# Nanobody mutations against a bacterial SnoaL-like protein

The target was a bacterial SnoaL-like domain-containing protein, possibly one domain of a longer chain.

Target sequence: MPINLPRPIAAYFAADRADGEAVARCFTEDAVVQDEGRTHGGRPAIAAWKADASARYAYTSEPVAMDESDGRTVVTCHLAGDFPGSPVDLRFFFRLQGDKIASLEIIP

Starting nanobody (VHH): EVQLVESGGGLVQPGRSLTLSCAASGFLVRPNNMGWYRQAPGKQRELVAAIILEKTKYADSVKGRFTISRDNAKNSIYLQMNSLRPEDTALYYCAALSLSTMKEYWGQGTQVTVSS

Backbone model:
């Protein structure tokens, strides 16, 4: 059953199926992504962060839960596919600003 | 930028032991998929051992002899290789799969040679 996501977050997951430039457009110009102990600041860095995913694996990414914590929208996303360790859940901590994402942190 | 740097390879006699290390920078070894692969001359690269989420997996040819481990404080993984055989001779690679981006990362490899 699909969950009801805020529009900026729904746009992020839709763009993530397309390419890194589409993903970057979901963010404010000075937004920050924190992932894997690294910080990606600004749209060019965010686009690069999502570029060049391995073509080896077929997988889906589905939001399955949503909650609010400390001014952030927390989405649990269920990844399933032919990658080692499938399935797995990742938590996405979004801070929104208007119709864009101001920050994102991803924690398994 | 992500780097995986292997170390600990060398020339050893059959029956001896060797420990490989892989230090990661710009990438967290936990909770992502990490592993050791090897490629012998004229052969395809093959999985040796992996930590997938919290579970370990081993190639049949190394079960009981090799042990993979992770040290989160040092952001490193290790491969303890015991009872080495000539057929273990190969270039050993550290590899990772980021679960948040599905990007693959590979080290440059460290040579292990098992010979008299």
């Amino acid at each position: 059953m699909p969950i009801n996501l805020p529009r900026p977050i729904a746009a992020y997951f839709a763009a993530d199926r397309a390419d890194g430039e589409a993903v970057a457009r979901c963010f404010t110009e000075d937004a920050v992504v924190q992932d894997e102990g690294r910080t990606h600041g600004g749209r060019p860095a965010i686009a690069a962060w999502k570029a060049d995913a391995s073509a080896r694996y077929a997988y889906t990414s589905e939001p399955v839960a949503m909650d609010e914590s400390d001014g952030r929208t927390v989405v649990t996303c269920h990844l399933a596919g032919d990658f080692p360790g499938s399935p797995v859940d990742l938590r996405f901590f979004f801070r929104l600003q208007g119709d864009k994402i101001a920050s994102l942190e991803i924690i398994p | 930028e992500v780097q995986l740097v292997e170390s600990g390879g060398g020339l050893v006699q059959p029956g001896r032991s060797l420990t490989l290390s892989c230090a990661a920078s710009g990438f967290l070894v936990r909770p992502n998929n990490m592993g050791w692969y090897r490629q012998a001359p004229g052969k395809q690269r093959e999985l040796v051992a992996a930590i997938i989420l919290e579970k370990t997996k081993y190639a049949d040819s190394v079960k009981g002899r090799f042990t993979i481990s992770r040290d989160n404080a040092k952001n490193s993984i290790y491969l303890q290789m015991n009872s080495l055989r000539p057929e273990d001779t190969a270039l050993y690679y550290c590899a990772a799969l980021s679960l948040s981006t599905m990007k693959e990362y590979w080290g440059q490899g460290t040579q292990v040679t098992v010979s008299s």

The site on the target combined a charged stretch (Asp35, Glu36, Arg38), a helix around Trp49, an aromatic patch (Tyr57, Tyr59, Phe83) and a loop through Pro84 and Gly85. Numbering is sequential along each chain and follows no antibody scheme. All structures and binding outcomes here were computed, not measured. Each mutant was compared with the working design, the best one up to that point.

## I52V and K103M

Consider I52V with K103M, which tended to worsen predicted binding. In CDR3, Lys103 had hydrogen-bonded to the target backbone at Ala48, Trp49 and Ala51, whereas methionine only lay against target Asp52. In CDR2, position 52 shifted from target Pro84 to Gly85. The lost hydrogen bonds may have mattered, but neither mutation was tested alone.

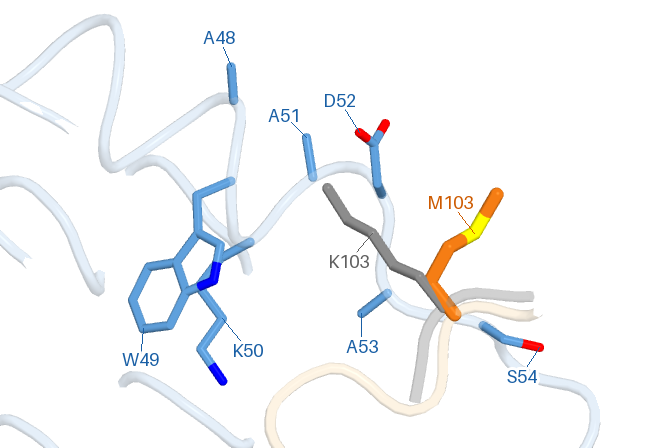
K103M beside target Ala48 to Ser54, with the old side chain gray, the new one orange and target residues blue. In every panel, a dashed line is a polar contact in that particular model; the text goes by what most predictions agree on, which may be fewer bonds.

## G26D and N32H

G26D and N32H were tried together in CDR1; modelled binding held steady. Asp26 found no lasting partner. His32 replaced asparagine's hydrogen bond to target Glu36 with a backbone one and rested on Glu36 and Pro108, perhaps offsetting packing lost elsewhere in CDR1.

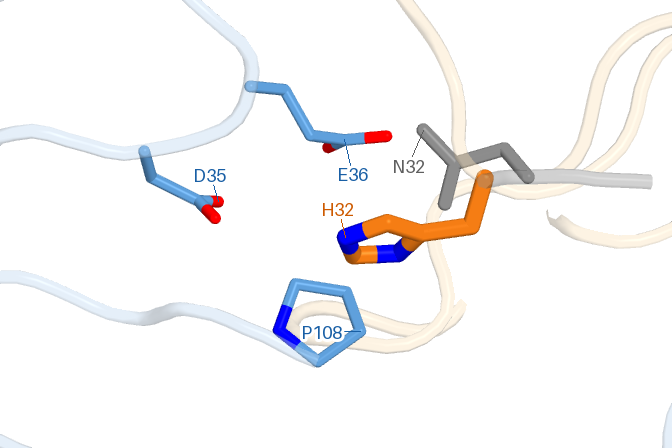
N32H with target Asp35, Glu36 and Pro108.

## G26E

There was reason to expect that G26E made binding neither stronger nor weaker. Glycine had only grazed target Glu36 and Arg38, and glutamate made no stable contact. Binder Phe27 and Pro31 lost packing, and Ser100 a hydrogen bond, at no apparent cost.

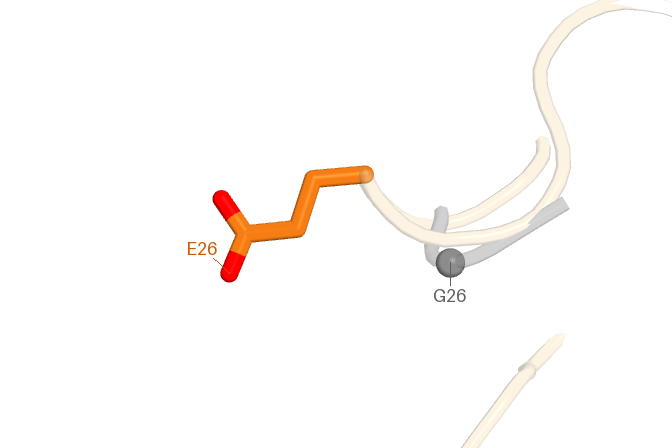
G26E, with the old binder laid onto the new pose and no target residue near enough to draw.

## P31L

With P31L, the complex was predicted to form more readily. Proline had touched target Pro108, and leucine reached Glu36 as well. The backbones of binder Gly26 and Leu28 gained hydrogen bonds to target Arg38 and Glu36 respectively, suggesting that CDR1 settled closer without proline's rigid ring. This mutant became the working design.

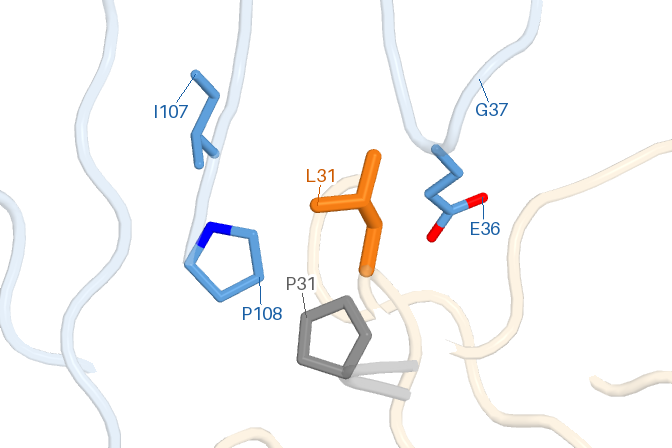
P31L with target Glu36, Gly37, Ile107 and Pro108.

## F27E and Y105R

The pair F27E and Y105R tended to worsen computed binding. Binder position 27 traded packing against target Arg38 for a salt bridge. Binder Arg105 paired with target Glu36, but put a positive charge beside Arg38, where tyrosine had made a hydrogen bond. That repulsion, or the loss of CDR1's new backbone bonds, may have outweighed the salt bridges.

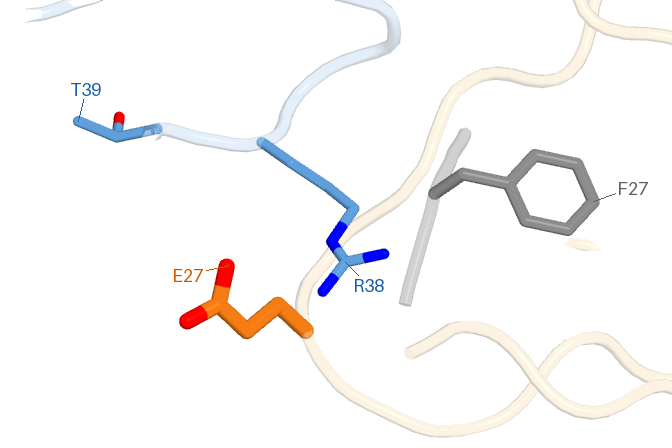
F27E with target Arg38 and Thr39, the old binder laid onto the new pose.

## F27L

F27L was tried; binding stayed level, per the model. Leucine only brushed target Arg38, on which the ring had rested. CDR1 lost backbone hydrogen bonds, but binder Leu31 reached target Ile107 and binder Ser98 bonded to Arg38, possibly in compensation.

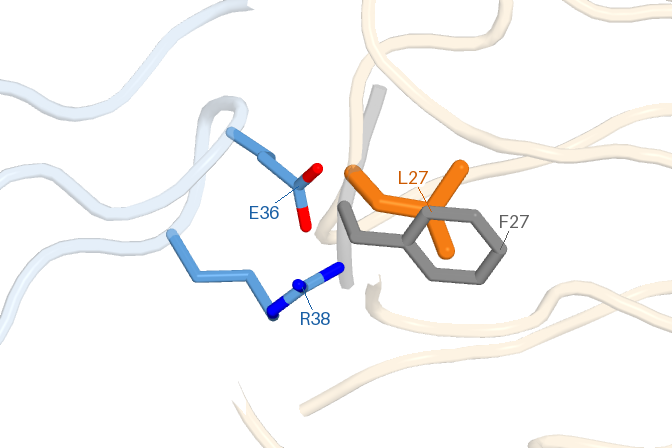
F27L with target Glu36 and Arg38.

## K57E

There was reason to expect stronger binding from K57E. This CDR2 lysine had scarcely met target Gly85, whereas glutamate hydrogen-bonded to its backbone. A carboxylate can accept a bond from a backbone amide, as lysine's side chain cannot, which probably explained the gain. K57E was carried forward.

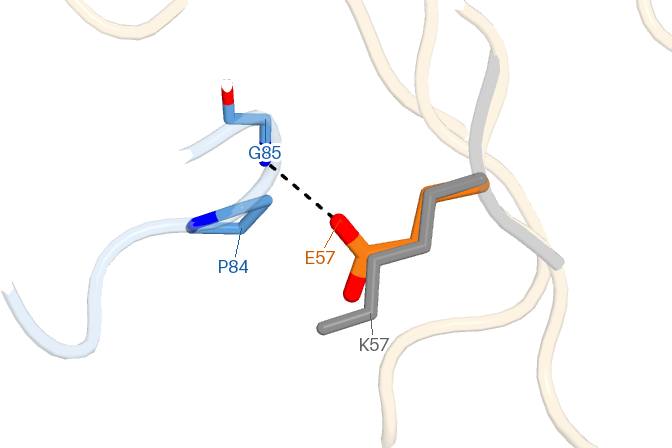
K57E with target Pro84 and Gly85.

## Y105K

With Y105K, the complex was expected to form less readily. In this working design tyrosine only skimmed target Arg38, and lysine held no contact. The contacts explained little, although longer-range repulsion from Arg38 would also fit the earlier mutant containing Y105R.

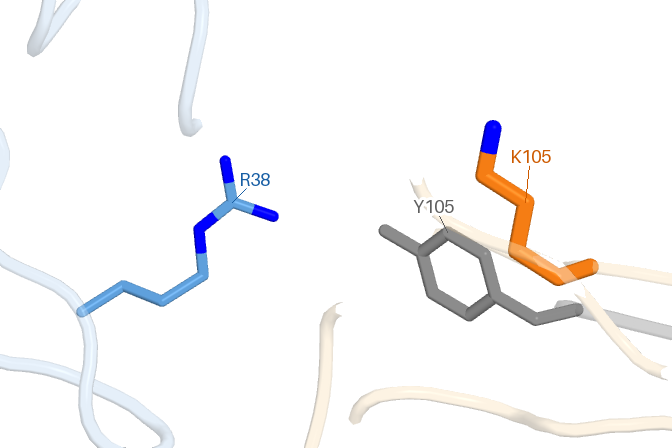
Y105K with target Arg38.

## L53I and S98M

Consider L53I with S98M, which left predicted binding about the same. Binder Ile53 lay on target Pro108 just as leucine had. Binder Met98 gave up serine's hydrogen bond to target Glu36 and leaned on Arg38 instead, while nearby gains and losses seemed to balance.

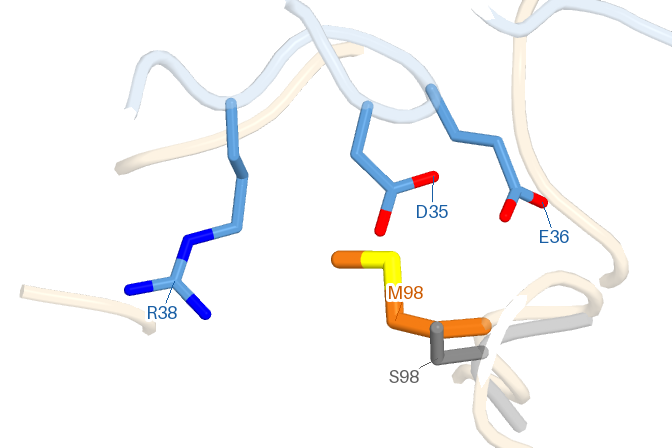
S98M with target Asp35, Glu36 and Arg38.

## Y105W

Y105W was tried; computed binding held steady. Like tyrosine, tryptophan made only glancing contact with target Arg38, so a larger neutral ring seemed tolerable at this edge, even though CDR3 lost some packing on target Tyr57 and Phe83.

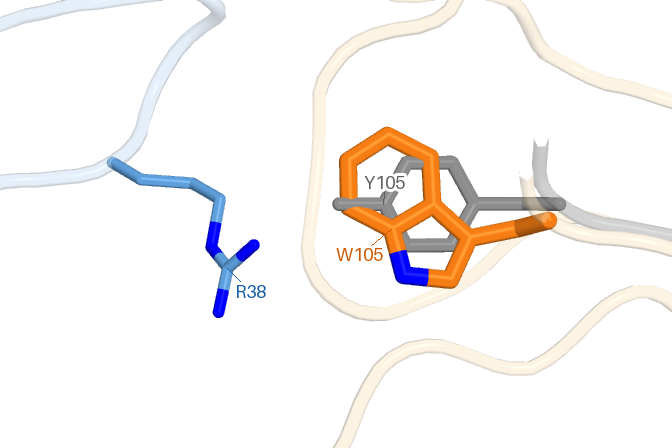
Y105W with target Arg38.

## S100L

There was reason to expect that S100L made binding far weaker. Binder Ser100 had hydrogen-bonded to target Asp35 and, through its backbone, to Lys50. Leucine lost both bonds and lodged among target Trp49, Leu90, Phe92 and Ile106. The added hydrophobic contact apparently could not replace a small polar group, perhaps because Asp35 was left covered and without its partner.

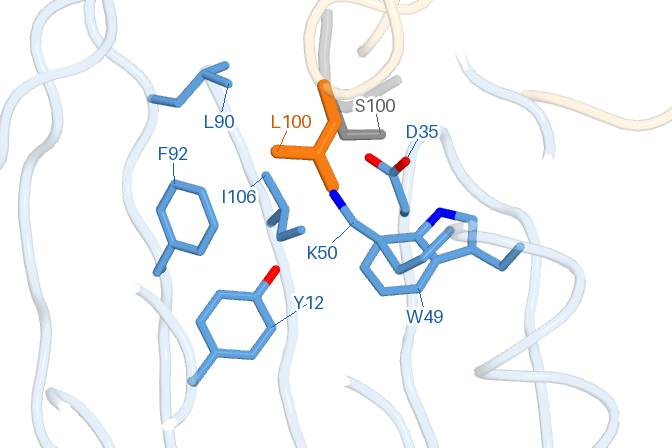
S100L with target Asp35, Trp49, Lys50, Leu90, Phe92 and Ile106.

## M102L

With M102L, the complex was predicted to form far less readily. Methionine had nestled against target Tyr59 and Phe83, and leucine touched both plus Tyr57, so lost contacts did not explain the drop. A branched side chain may have fitted these rings less comfortably than a slender, flexible one.

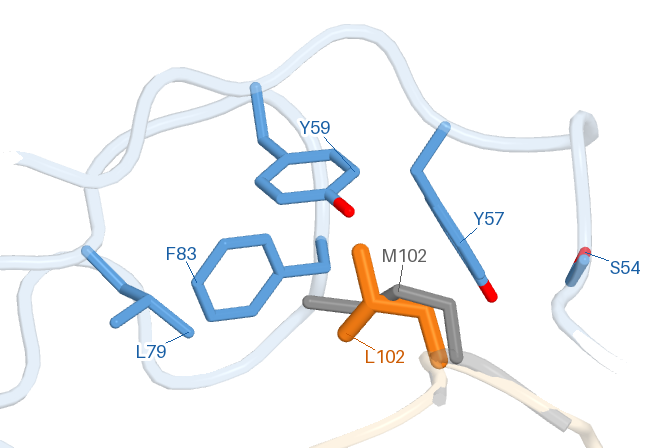
M102L with target Ser54, Tyr57, Tyr59, Leu79 and Phe83.

## I52V and M102D

The pair I52V and M102D greatly worsened predicted binding. The mutant could not be placed reliably on the target. Binder Ile52 had been marginal, near target Gly85 and Val88, so a charge replacing Met102 in the aromatic patch was the likelier cause, though it was not isolated.

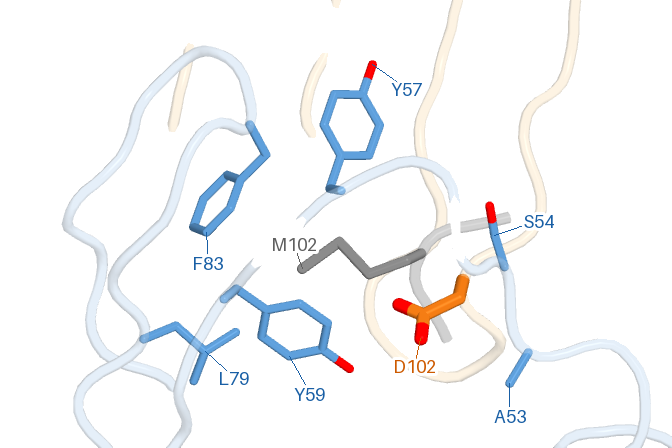
M102D laid onto the earlier design's pose, with target Tyr57, Tyr59, Leu79 and Phe83.

## L31M and S98K

L31M and S98K were tried together; binding dropped, per the model. Binder Met31 kept leucine's contact with target Glu36 and added Pro108, while binder Lys98 replaced a hydrogen bond to Glu36 with salt bridges to target Asp35 and Glu36. However, binder Phe27 lost its packing and Leu28 its backbone pairing, which may have cost more than the bridges returned.

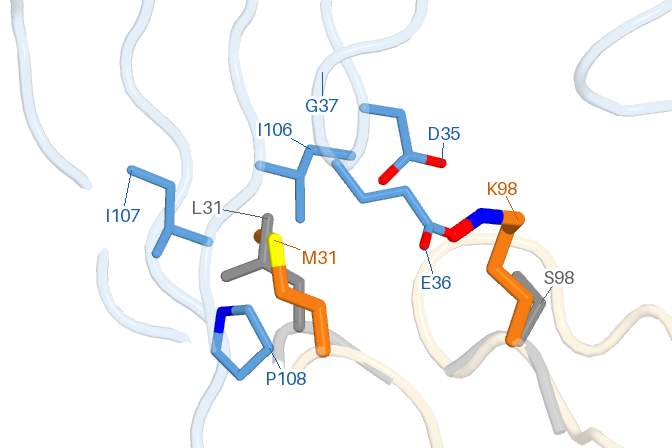
L31M and S98K with target Asp35 to Gly37 and Ile106 to Pro108.

## S100D

Far weaker binding was to be expected from S100D. No reliable pose emerged, so the new contacts were unknown. Serine had bonded to target Asp35, which another aspartate would presumably repel. Together with S100L, this suggested a need for a small, neutral hydrogen-bond donor.

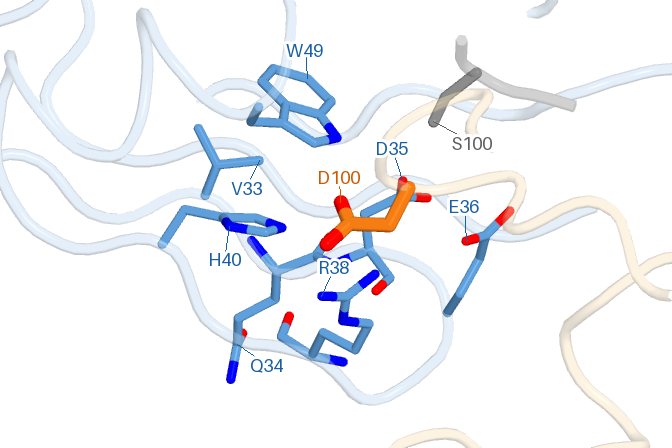
S100D laid onto the earlier design's pose, with target Asp35, Glu36, Arg38, His40 and Trp49.

## L28M and T101F

With L28M and T101F, the modelled complex formed far less readily. Binder Met28 preserved leucine's contacts with target Glu36 and Gly37. Binder Phe101 kept threonine's contacts with target Trp49 and Ser54 and spread onto Lys50 and Ala53, while neighbouring Ser100 lost its backbone bond to Lys50. The ring may have crowded CDR3 against the helix, although it was not tested alone.

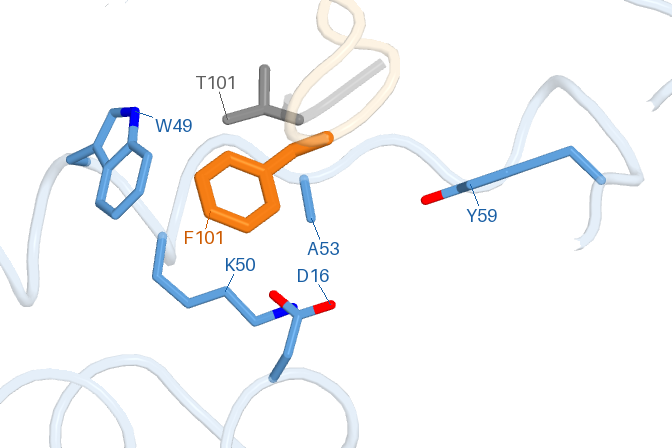
T101F with target Asp16, Trp49, Lys50, Ala53 and Tyr59.

## Y105H

Consider Y105H, which tended to leave predicted binding alone. Histidine lost tyrosine's faint contact with target Arg38, as lysine had. Since histidine is mostly neutral, this supported charge as the explanation for Y105K.

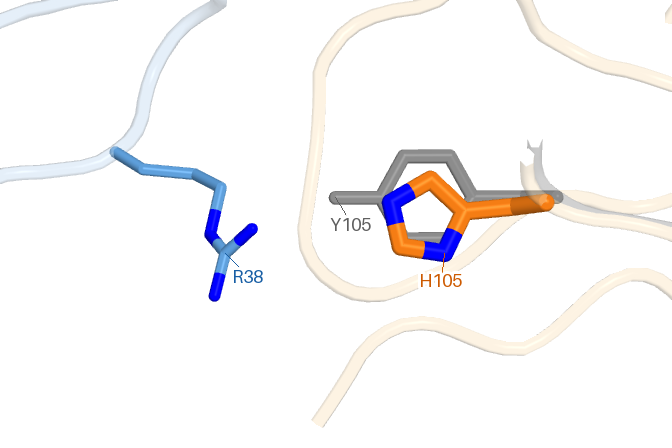
Y105H with target Arg38.

## N33V and S98F

N33V and S98F were tried together; binding rose, per the model. Each exchanged a hydrogen bond for packing, binder Val33 on target Pro84 and binder Phe98 on target Glu36. Binder Ile52 and Leu97 also gained contacts with the target's Pro84–Gly85 loop. Covering nonpolar surface may have been worth more than bonds that compete with water, but neither mutation could be credited alone. Both joined the working design.

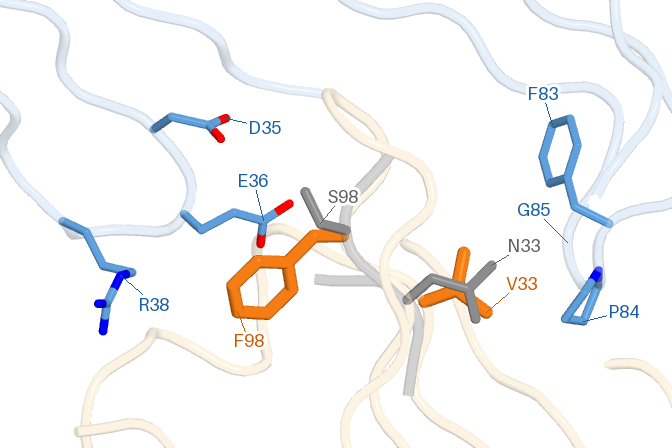
N33V and S98F with target Asp35, Glu36, Arg38 and Phe83 to Gly85.

## L31K

There was reason to expect that L31K made binding weaker. Leucine had sat against target Glu36 and Pro108, but lysine hardly reached either and formed no salt bridge. Binder Asn32 regained a hydrogen bond to Glu36, apparently too little to repay the lost packing.

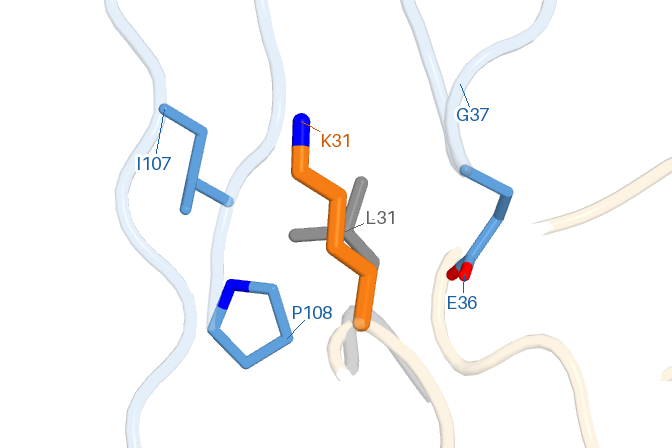
L31K with target Glu36, Gly37, Ile107 and Pro108.

## P31L, N33V, K57E and S98F together

The best design overall carried these four mutations and was predicted to bind far better than the start, with a confidently modelled interface.

Final sequence: EVQLVESGGGLVQPGRSLTLSCAASGFLVRLNVMGWYRQAPGKQRELVAAIILEKTEYADSVKGRFTISRDNAKNSIYLQMNSLRPEDTALYYCAALFLSTMKEYWGQGTQVTVSS

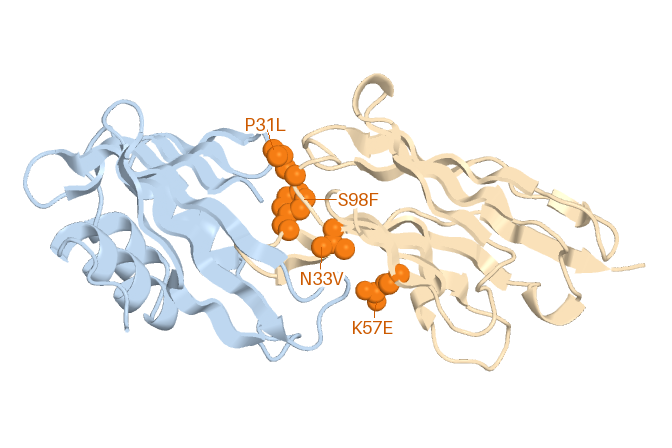
The final complex, with the target pale blue, the binder pale orange and side chains that differ from the start as orange spheres.

## What the predictions favored

CDR3 appeared to carry the interface. The predictions favored a small hydroxyl at binder position 100 for target Asp35, methionine at 102 for the aromatic patch and, less certainly, a compact residue at 101. Around them, binder Leu97 and Leu99 covered target Phe83, and binder Lys103 and Glu104 formed salt bridges with target Asp52 and Arg56, although none of these was varied alone.

Further out on the binder, the predictions favored leucine at 31 against target Glu36 and Pro108, glutamate at 57 for the target's Gly85 backbone, and valine at 33 paired with phenylalanine at 98. Binder position 26 tolerated acids, 27 leucine, and 105 other neutral rings.

The changes to avoid were bulk or negative charge at 100, leucine or probably aspartate at 102, lysine at 31, positive charge at 105 and probably a large ring at 101. Extra contacts or salt bridges alone were no guarantee of better predicted binding.